The target is a CENP-V/GFA domain-containing protein from Alphaproteobacteria.

Target sequence: MVHLTGNCMCGAVAWTYSGALTRNLVCHCADCQRATSSPVTAFLGMKPEHLNWTGEIVHYESTPGTFRGFCSSCGTRLYFRSRKWPLEIHVHAATMTDPGEYQPDAQVFMRSRVKWLDRLQSLPAHQGFQQAPSNSADTP

Starting antibody Fv, with heavy (H:) and light (L:) chains each numbered sequentially: VH: QVQLQQSGTELVMPGASVKMSCKASGYTSKRSLIHWVKQRPGQGLEWIGSIRPDGGYTSHNEKFKGKATLTVDESSSTAYMQLSSLTSEDSAVYFCSRLDPASNTLDYWGQGTSVTVSS VL: DIVLTQSPAILSVSPGERVSFSCRASQNIKKFLHWYQQRTNESPRLIIKYASTLESGIPSRFSGSGSGTDFTLSINSVESEDIADYYCQQAKGRPLTFGGGTKLELK

Modelled complex:
């Protein structure tokens, strides 16, 4: 039993949830990749009857019976829902008021996982934005 | 308890700039939007814009684009608004308020910062 | 911009009277309308949210109604502490906008 809140980038849309989470899935599927323009996305699995929205959501039917919601003002992706699974709705975990409270249960659609994710920990890492290359021509 | 503490009264010359602060304490989430509102004496309320402290997102009322610059210092939980090229039209009380994530309303307001632009 | 028109500009009443404040929107804003009270030299105070929901800690003599374009704030028995300016604010669209206000005063 949890009590969670979240909102979009501009604050026009918000949600509250008070209930048990169904399943928290990290999704690699191609449709989620296109929908978010990102290689992977995290979802909170929720019971629709305990999820409350405020604000205007665009409900896009991406395939028959499958809906993806986003904020009409700022475009923040908010939810995924399919009539195949009528008892649950999946809310984008990155919209949580405190995303550190997210606890993933599993990864799904690993067959679509982009391979370069394997190299993330080996990449140069910066605490802030990367400064532009200072210049290679100045090196004596 | 949520509190929004604003900086004190400003008396400034026309053409100058002023920067005021709004410091959040208590239960305010670092991800909660901070809104700024102008009120001229004896007049109504006018929305200036908003800032999301944890990501740099800002939004402005078109009327204040170029007039007001919104910034934040995440380490001190302080939002700032700078007003530039001041005129007598800018003499007002300026409020900050937070967007409550549970209800999506402006539920807590700072005490206001009074700005007087001398003629 | 969504324009909110409040009427009347001033309400003069005796203690114990019922009063109503009108707010009209230039376009359909569903129930995305909030009401604020502002006493002299104070910050605005949220009193009604989403047209009709009373904010926690606000006396039950306050109520709100309406949807779409016509909204009403009511006080069923005015008390001296209710003397203030009252503003409606829409949250349907950007920029956020406020009505011009209605001043409540005692006769």

All structures and binding effects described here are inferred by computation, and none has been measured.

The first round pairs H:R31N with L:K30Y. H:R31, in CDR-H1, rests against the target's helical P99, while L:K30, in CDR-L1, forms a salt bridge with the target's E56. Is this pair a predicted upgrade over the starting design? No, it is a steep downgrade, with no reliable pose. Tyrosine cannot form the salt bridge and asparagine has less reach than arginine, so either change could be responsible. The starting antibody remains the working design.

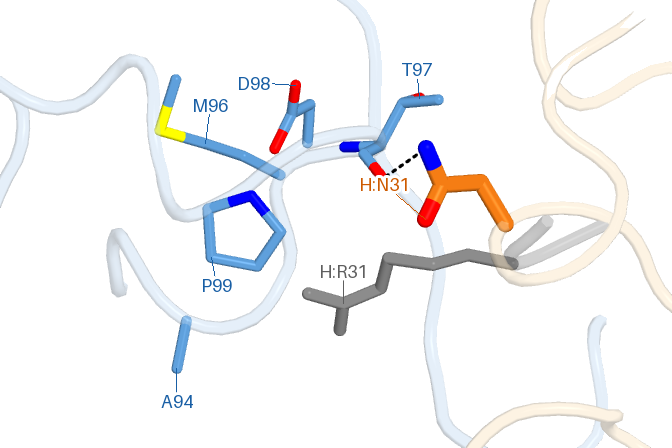
H:R31N is shown near target A94, M96, T97, D98 and P99, with the old side chain gray, the new one orange and target residues blue. Dashes in these pictures mark polar contacts in a single prediction; some don't hold up in repeat predictions, and the text doesn't count them.

Next comes H:Y57V in CDR-H2, where the tyrosine lies against the target loop residues M9 and C10. Does modelled binding drop? Yes, it drops sharply, and the antibody cannot be placed with confidence. Valine is hydrophobic, but it probably cannot cover these sulfur-containing residues as a broad aromatic ring does. The tyrosine stays.

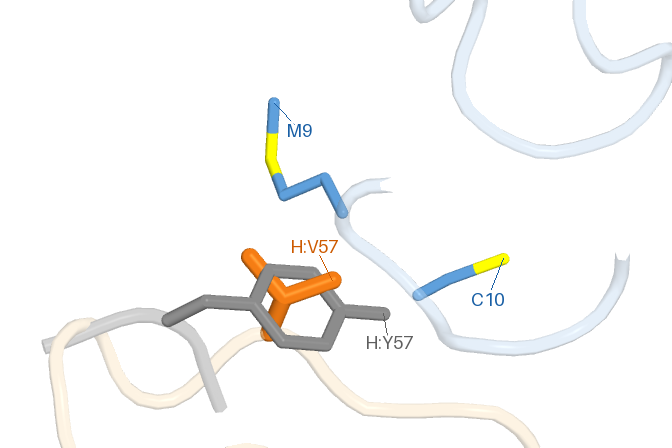
H:Y57V is shown beside target M9 and C10.

H:R31V removes the arginine that meets target P99, and H:A102D replaces a CDR-H3 alanine that only grazes the target's strand residues T5 and T16. Would you expect a stronger or weaker binder? The prediction is much weaker, without a dependable pose, and neither mutation is kept. Valine may fall short of P99, or aspartate may bring a poorly solvated charge to the interface. This pair cannot separate those explanations.

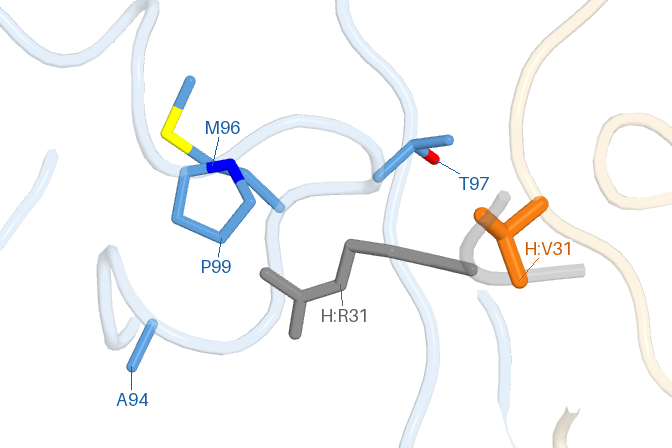
H:R31V is shown with target A94, M96, T97 and P99.

H:Y57R puts arginine in place of the ring covering target M9 and C10. Gain, loss or no change in computed binding? A large loss, with no convincing pose. Arginine has the length that valine lacks, yet it is flexible and charged. Together, the two results suggest that this patch prefers a large, neutral aromatic surface, and the working design keeps it.

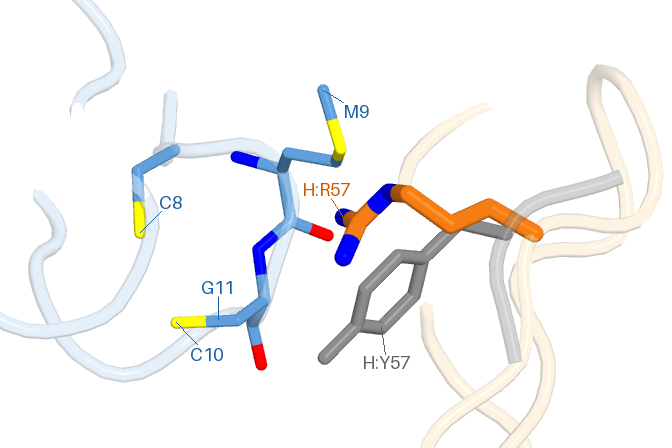
H:Y57R, laid onto the earlier design's pose, is shown with target C8, M9, C10 and G11.

H:P101H changes a CDR-H3 proline that lightly brushes target T5, A14 and T97. Does it improve predicted recognition? No, recognition worsens, and the pose becomes uncertain. Such faint contacts hardly explain the decline. Proline restricts the backbone, so it may help shape the loop, or histidine may be too bulky here. The proline is retained.

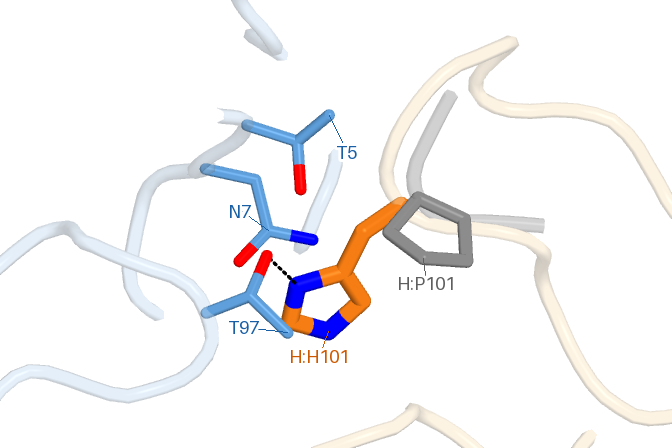
H:P101H is shown near target T5, N7 and T97.

In CDR-H1, H:S29R lengthens a serine that just reaches target T97. Is it an upgrade in modelled binding? No, it is a downgrade, and it is not adopted. The arginine does pack against T97, so the contacts do not account for the result. One possibility is that immobilizing a long, charged side chain costs more than this packing returns.

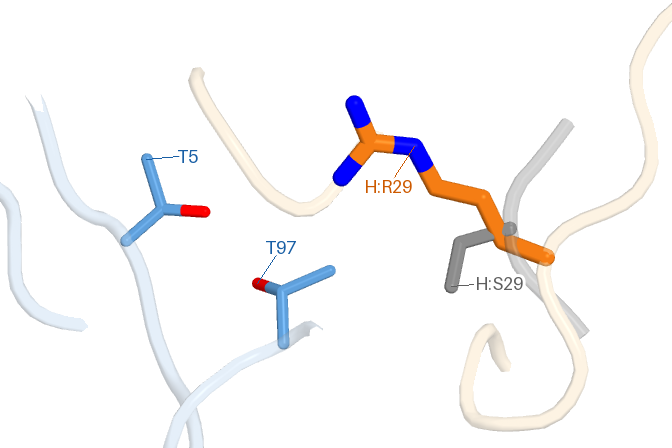
H:S29R is shown with target T5 and T97.

H:N104D alters a CDR-H3 asparagine that hydrogen-bonds to the backbone of target G11 and A12 and leans on A14. Does predicted binding drop? Yes, it drops a long way, and no trustworthy pose emerges. Aspartate is nearly the same shape, but its side chain carries a negative charge and cannot donate a hydrogen bond. That probably makes it a poor partner for the loop's backbone carbonyls. The working design is unchanged.

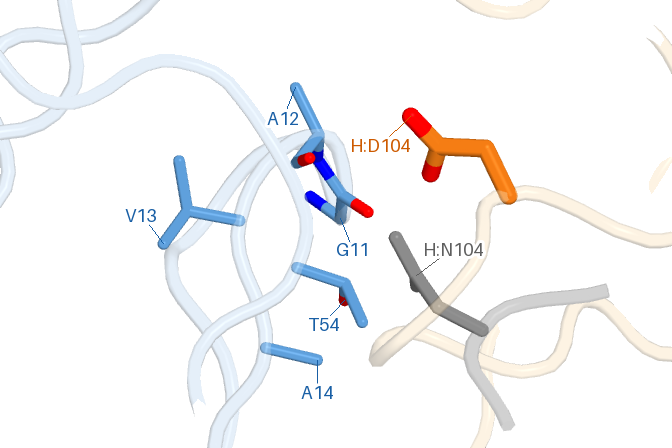
H:N104D, laid onto the earlier design's pose, is shown with target G11, A12, V13, A14 and T54.

The next round combines H:L33F and L:F32L. H:L33, in CDR-H1, packs against target C10, and L:F32, in CDR-L1, lies over target G55. Would you call the result a stronger or weaker binder? It is predicted to be far weaker, with no settled pose, and is set aside. Phenylalanine may crowd C10, while leucine gives up a flat face well suited to lying on glycine. Either could matter, even though both positions stay hydrophobic.

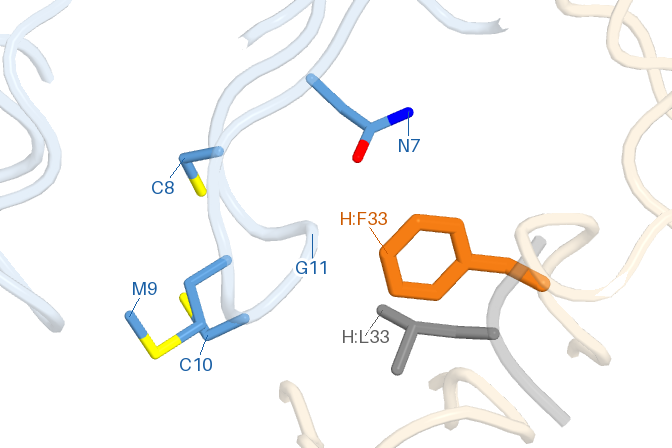
H:L33F is shown beside target N7, C8, M9, C10 and G11.

L:F32W enlarges the ring that lies over target G55. Gain, loss or no change in predicted binding? A gain, and this variant becomes the working design. Tryptophan spreads across target T54, G55 and E56. Elsewhere, L:R94 in CDR-L3 picks up packing on target A12, while H:N104 loses its hydrogen bond to that residue's backbone. Because glycine has no side chain, it leaves room for a ring to lie close, and the wider indole probably makes better use of that surface.

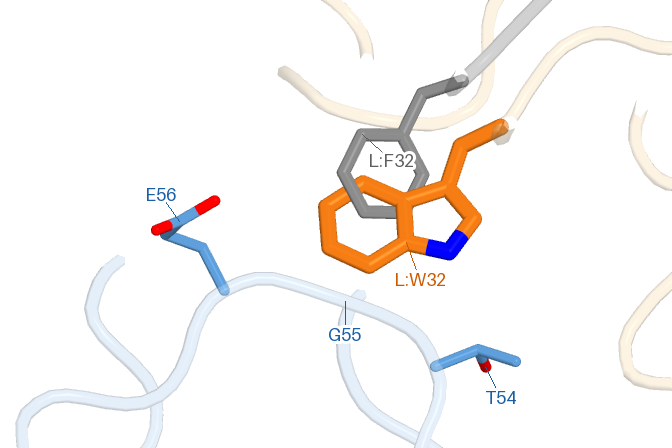
L:F32W is shown against target T54, G55 and E56.

With the tryptophan in place, H:Y57R is tried alongside L:K30R. H:Y57 still covers target M9 and C10, whereas L:K30 now has no consistent target contact. Does the pair improve computed recognition? No, recognition worsens greatly, and the model finds no secure placement. H:Y57R was already very damaging alone, so it is the likely cause, and little can be concluded about L:K30R. Neither is carried forward.

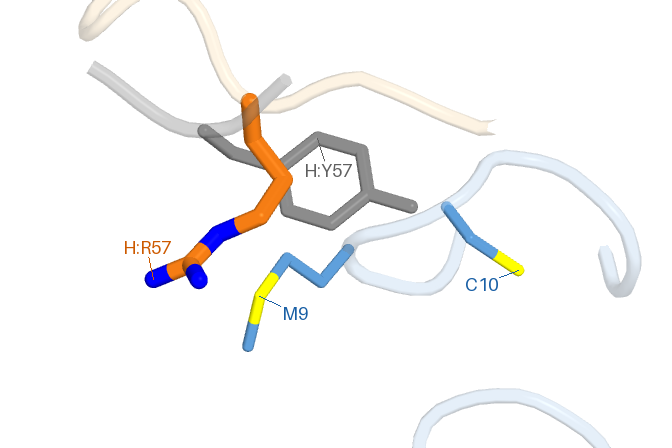
H:Y57R is shown next to target M9 and C10.

H:N104S shortens the asparagine that, in the working design, bonds to the backbone of target G11 and packs on A14. Is it a predicted upgrade? No, it is a sideways move, so the working design stands. Serine keeps the G11 bond but loses the A14 packing. L:W32 also loses contact with target T54, and L:R94 with target A12. Unlike aspartate, serine is neutral and can donate a hydrogen bond, which suggests that these properties matter more here than size.

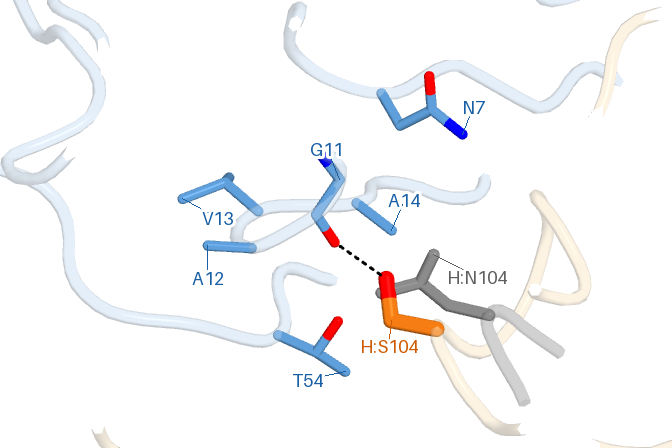
H:N104S is shown with target N7, G11, A12, V13, A14 and T54.

Now H:S103Y accompanies H:N104S in CDR-H3. H:S103 makes no lasting target contact, while H:N104 engages target G11 and A14. Does modelled binding drop? Yes, it drops severely, leaving no credible pose, and the pair is discarded. Since H:N104S alone makes little difference, the comparison points to the added tyrosine. Its bulk may disturb the loop or obstruct the target's approach, even from a position that previously contributed no steady contact.

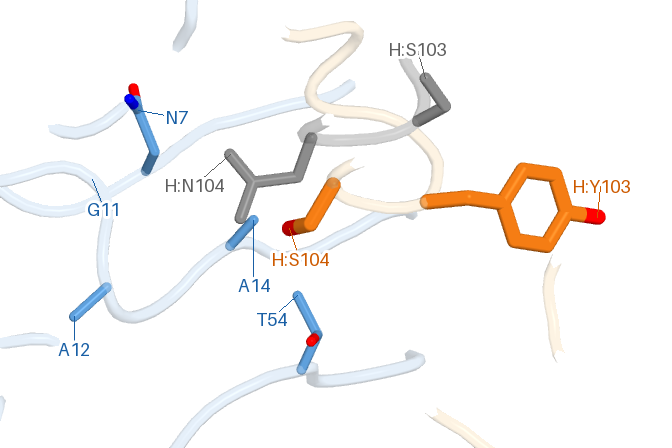
H:N104S and H:S103Y are shown near target N7, G11, A12, A14 and T54.

H:L33G and H:Y57H act on the same target patch, where the leucine meets C10 and the tyrosine meets both M9 and C10. Stronger or weaker binder? Much weaker by prediction, with the pose left unresolved, so both original residues stay. Glycine removes a side chain entirely, and histidine offers a smaller, more polar ring. The pair probably strips hydrophobic cover from the loop, though each mutation's share is unknown.

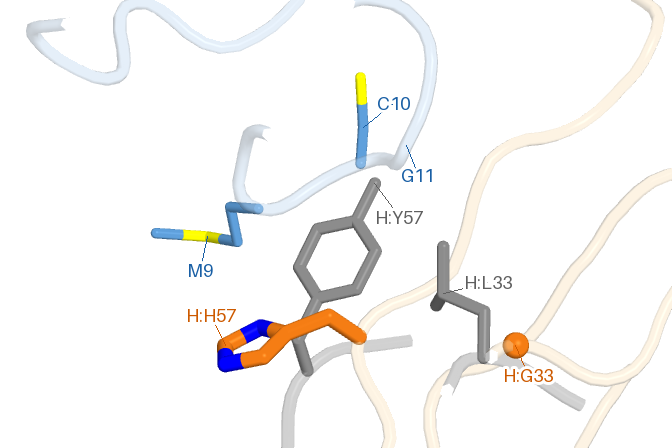
H:Y57H and H:L33G are shown with target M9, C10 and G11.

Another round joins H:N104S to L:Y50S. The asparagine contacts target G11 and A14, and the tyrosine, in CDR-L2, packs on the target's strand residue T54. Gain, loss or no change in computed binding? A gain, and both mutations enter the working design. H:S104 holds the G11 backbone bond, while L:S50 only skims T54. The new contacts appear elsewhere: H:A102 packs on target T5, L:K30 packs on target E56, and L:W32 hydrogen-bonds to E56. L:R94 gives up its packing on target A12.

Smaller side chains may let the neighboring residues settle more closely onto the target. H:N104S alone gives no gain, so L:Y50S appears to be needed, but whether it would help without its partner is untested.

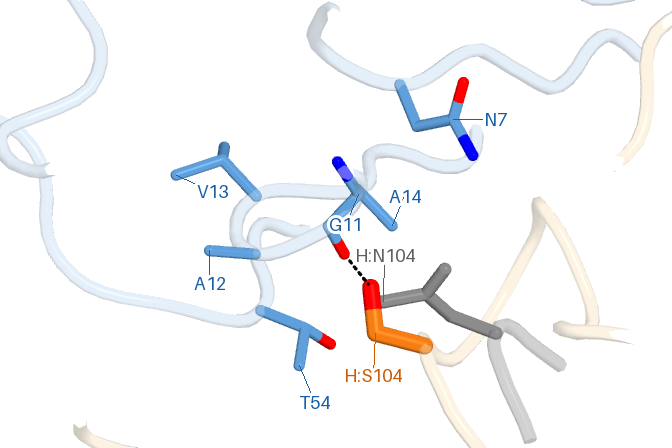
H:N104S is shown among target N7, G11, A12, V13, A14 and T54.

H:R52N replaces a CDR-H2 arginine that hydrogen-bonds to target N7 and to the backbone of C8 and M9, while also packing on M9. Does it improve predicted recognition? No, recognition worsens dramatically, and the arginine is kept. Asparagine makes no stable target contact, and a new bond from H:R31 to the backbone of target A94 does not compensate. Arginine's reach and multiple hydrogen-bond donors probably let it hold this loop in a way that a short amide cannot.

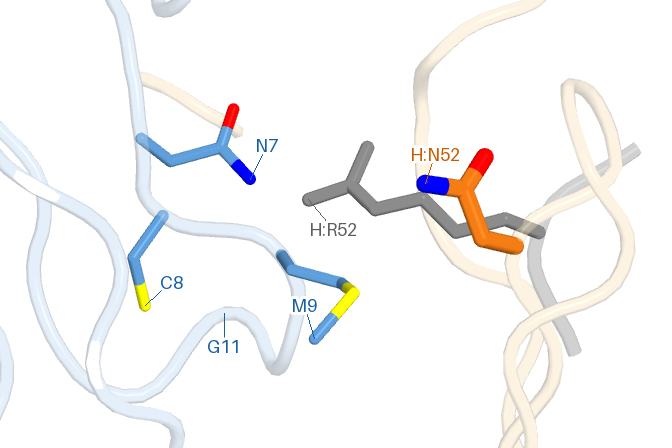
H:R52N is shown near target N7, C8, M9 and G11.

The best design overall carries H:N104S, L:F32W and L:Y50S. It is predicted to bind far better than the starting antibody, with moderate confidence in the modelled interface.

Final sequence: VH: QVQLQQSGTELVMPGASVKMSCKASGYTSKRSLIHWVKQRPGQGLEWIGSIRPDGGYTSHNEKFKGKATLTVDESSSTAYMQLSSLTSEDSAVYFCSRLDPASSTLDYWGQGTSVTVSS VL: DIVLTQSPAILSVSPGERVSFSCRASQNIKKWLHWYQQRTNESPRLIIKSASTLESGIPSRFSGSGSGTDFTLSINSVESEDIADYYCQQAKGRPLTFGGGTKLELK

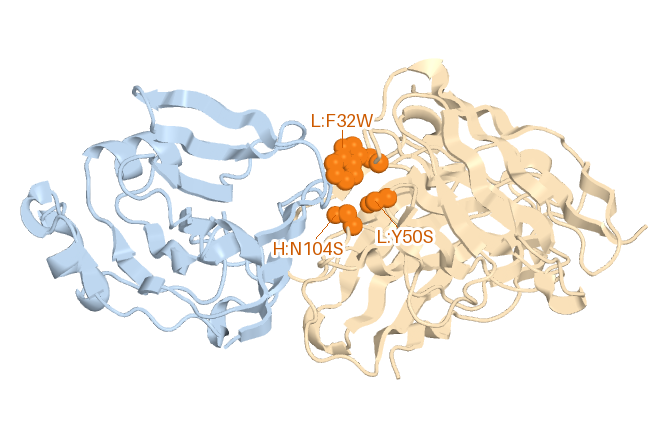
The whole final complex is shown with the target pale blue, the binder pale orange and the side chains that differ from the start as orange spheres.

The predictions favor a binder that grips the target's N7 to G11 stretch through both hydrogen bonds and hydrophobic packing. The clearest preferences are arginine at H:52 to bond with N7 and the adjoining backbone, tyrosine at H:57 to cover M9 and C10, and a neutral hydrogen-bond donor at H:104 for the G11 backbone. H:L33 and H:L99 add packing on C10 and G11, and L:R94 bonds to the C10 backbone.

At the target's T54 to E56 patch, the models favor a broad tryptophan at L:32, together with small serines at L:50 and H:104. L:K30 forms a salt bridge with E56, and L:K92 packs against it. Around the remaining edge, H:S29 and H:P101 meet target T97, H:R31 meets P99 and H:A102 meets T5. The individual importance of H:R31, H:L33, H:A102 and L:K30 is uncertain, since they are changed only in pairs.

The predictions argue against shortening H:R52, exchanging H:Y57 for a small or charged residue, and placing a negative charge at H:104. They also discourage added bulk at H:29, H:101 and H:103, where little or no existing contact does not mean that a larger side chain will help.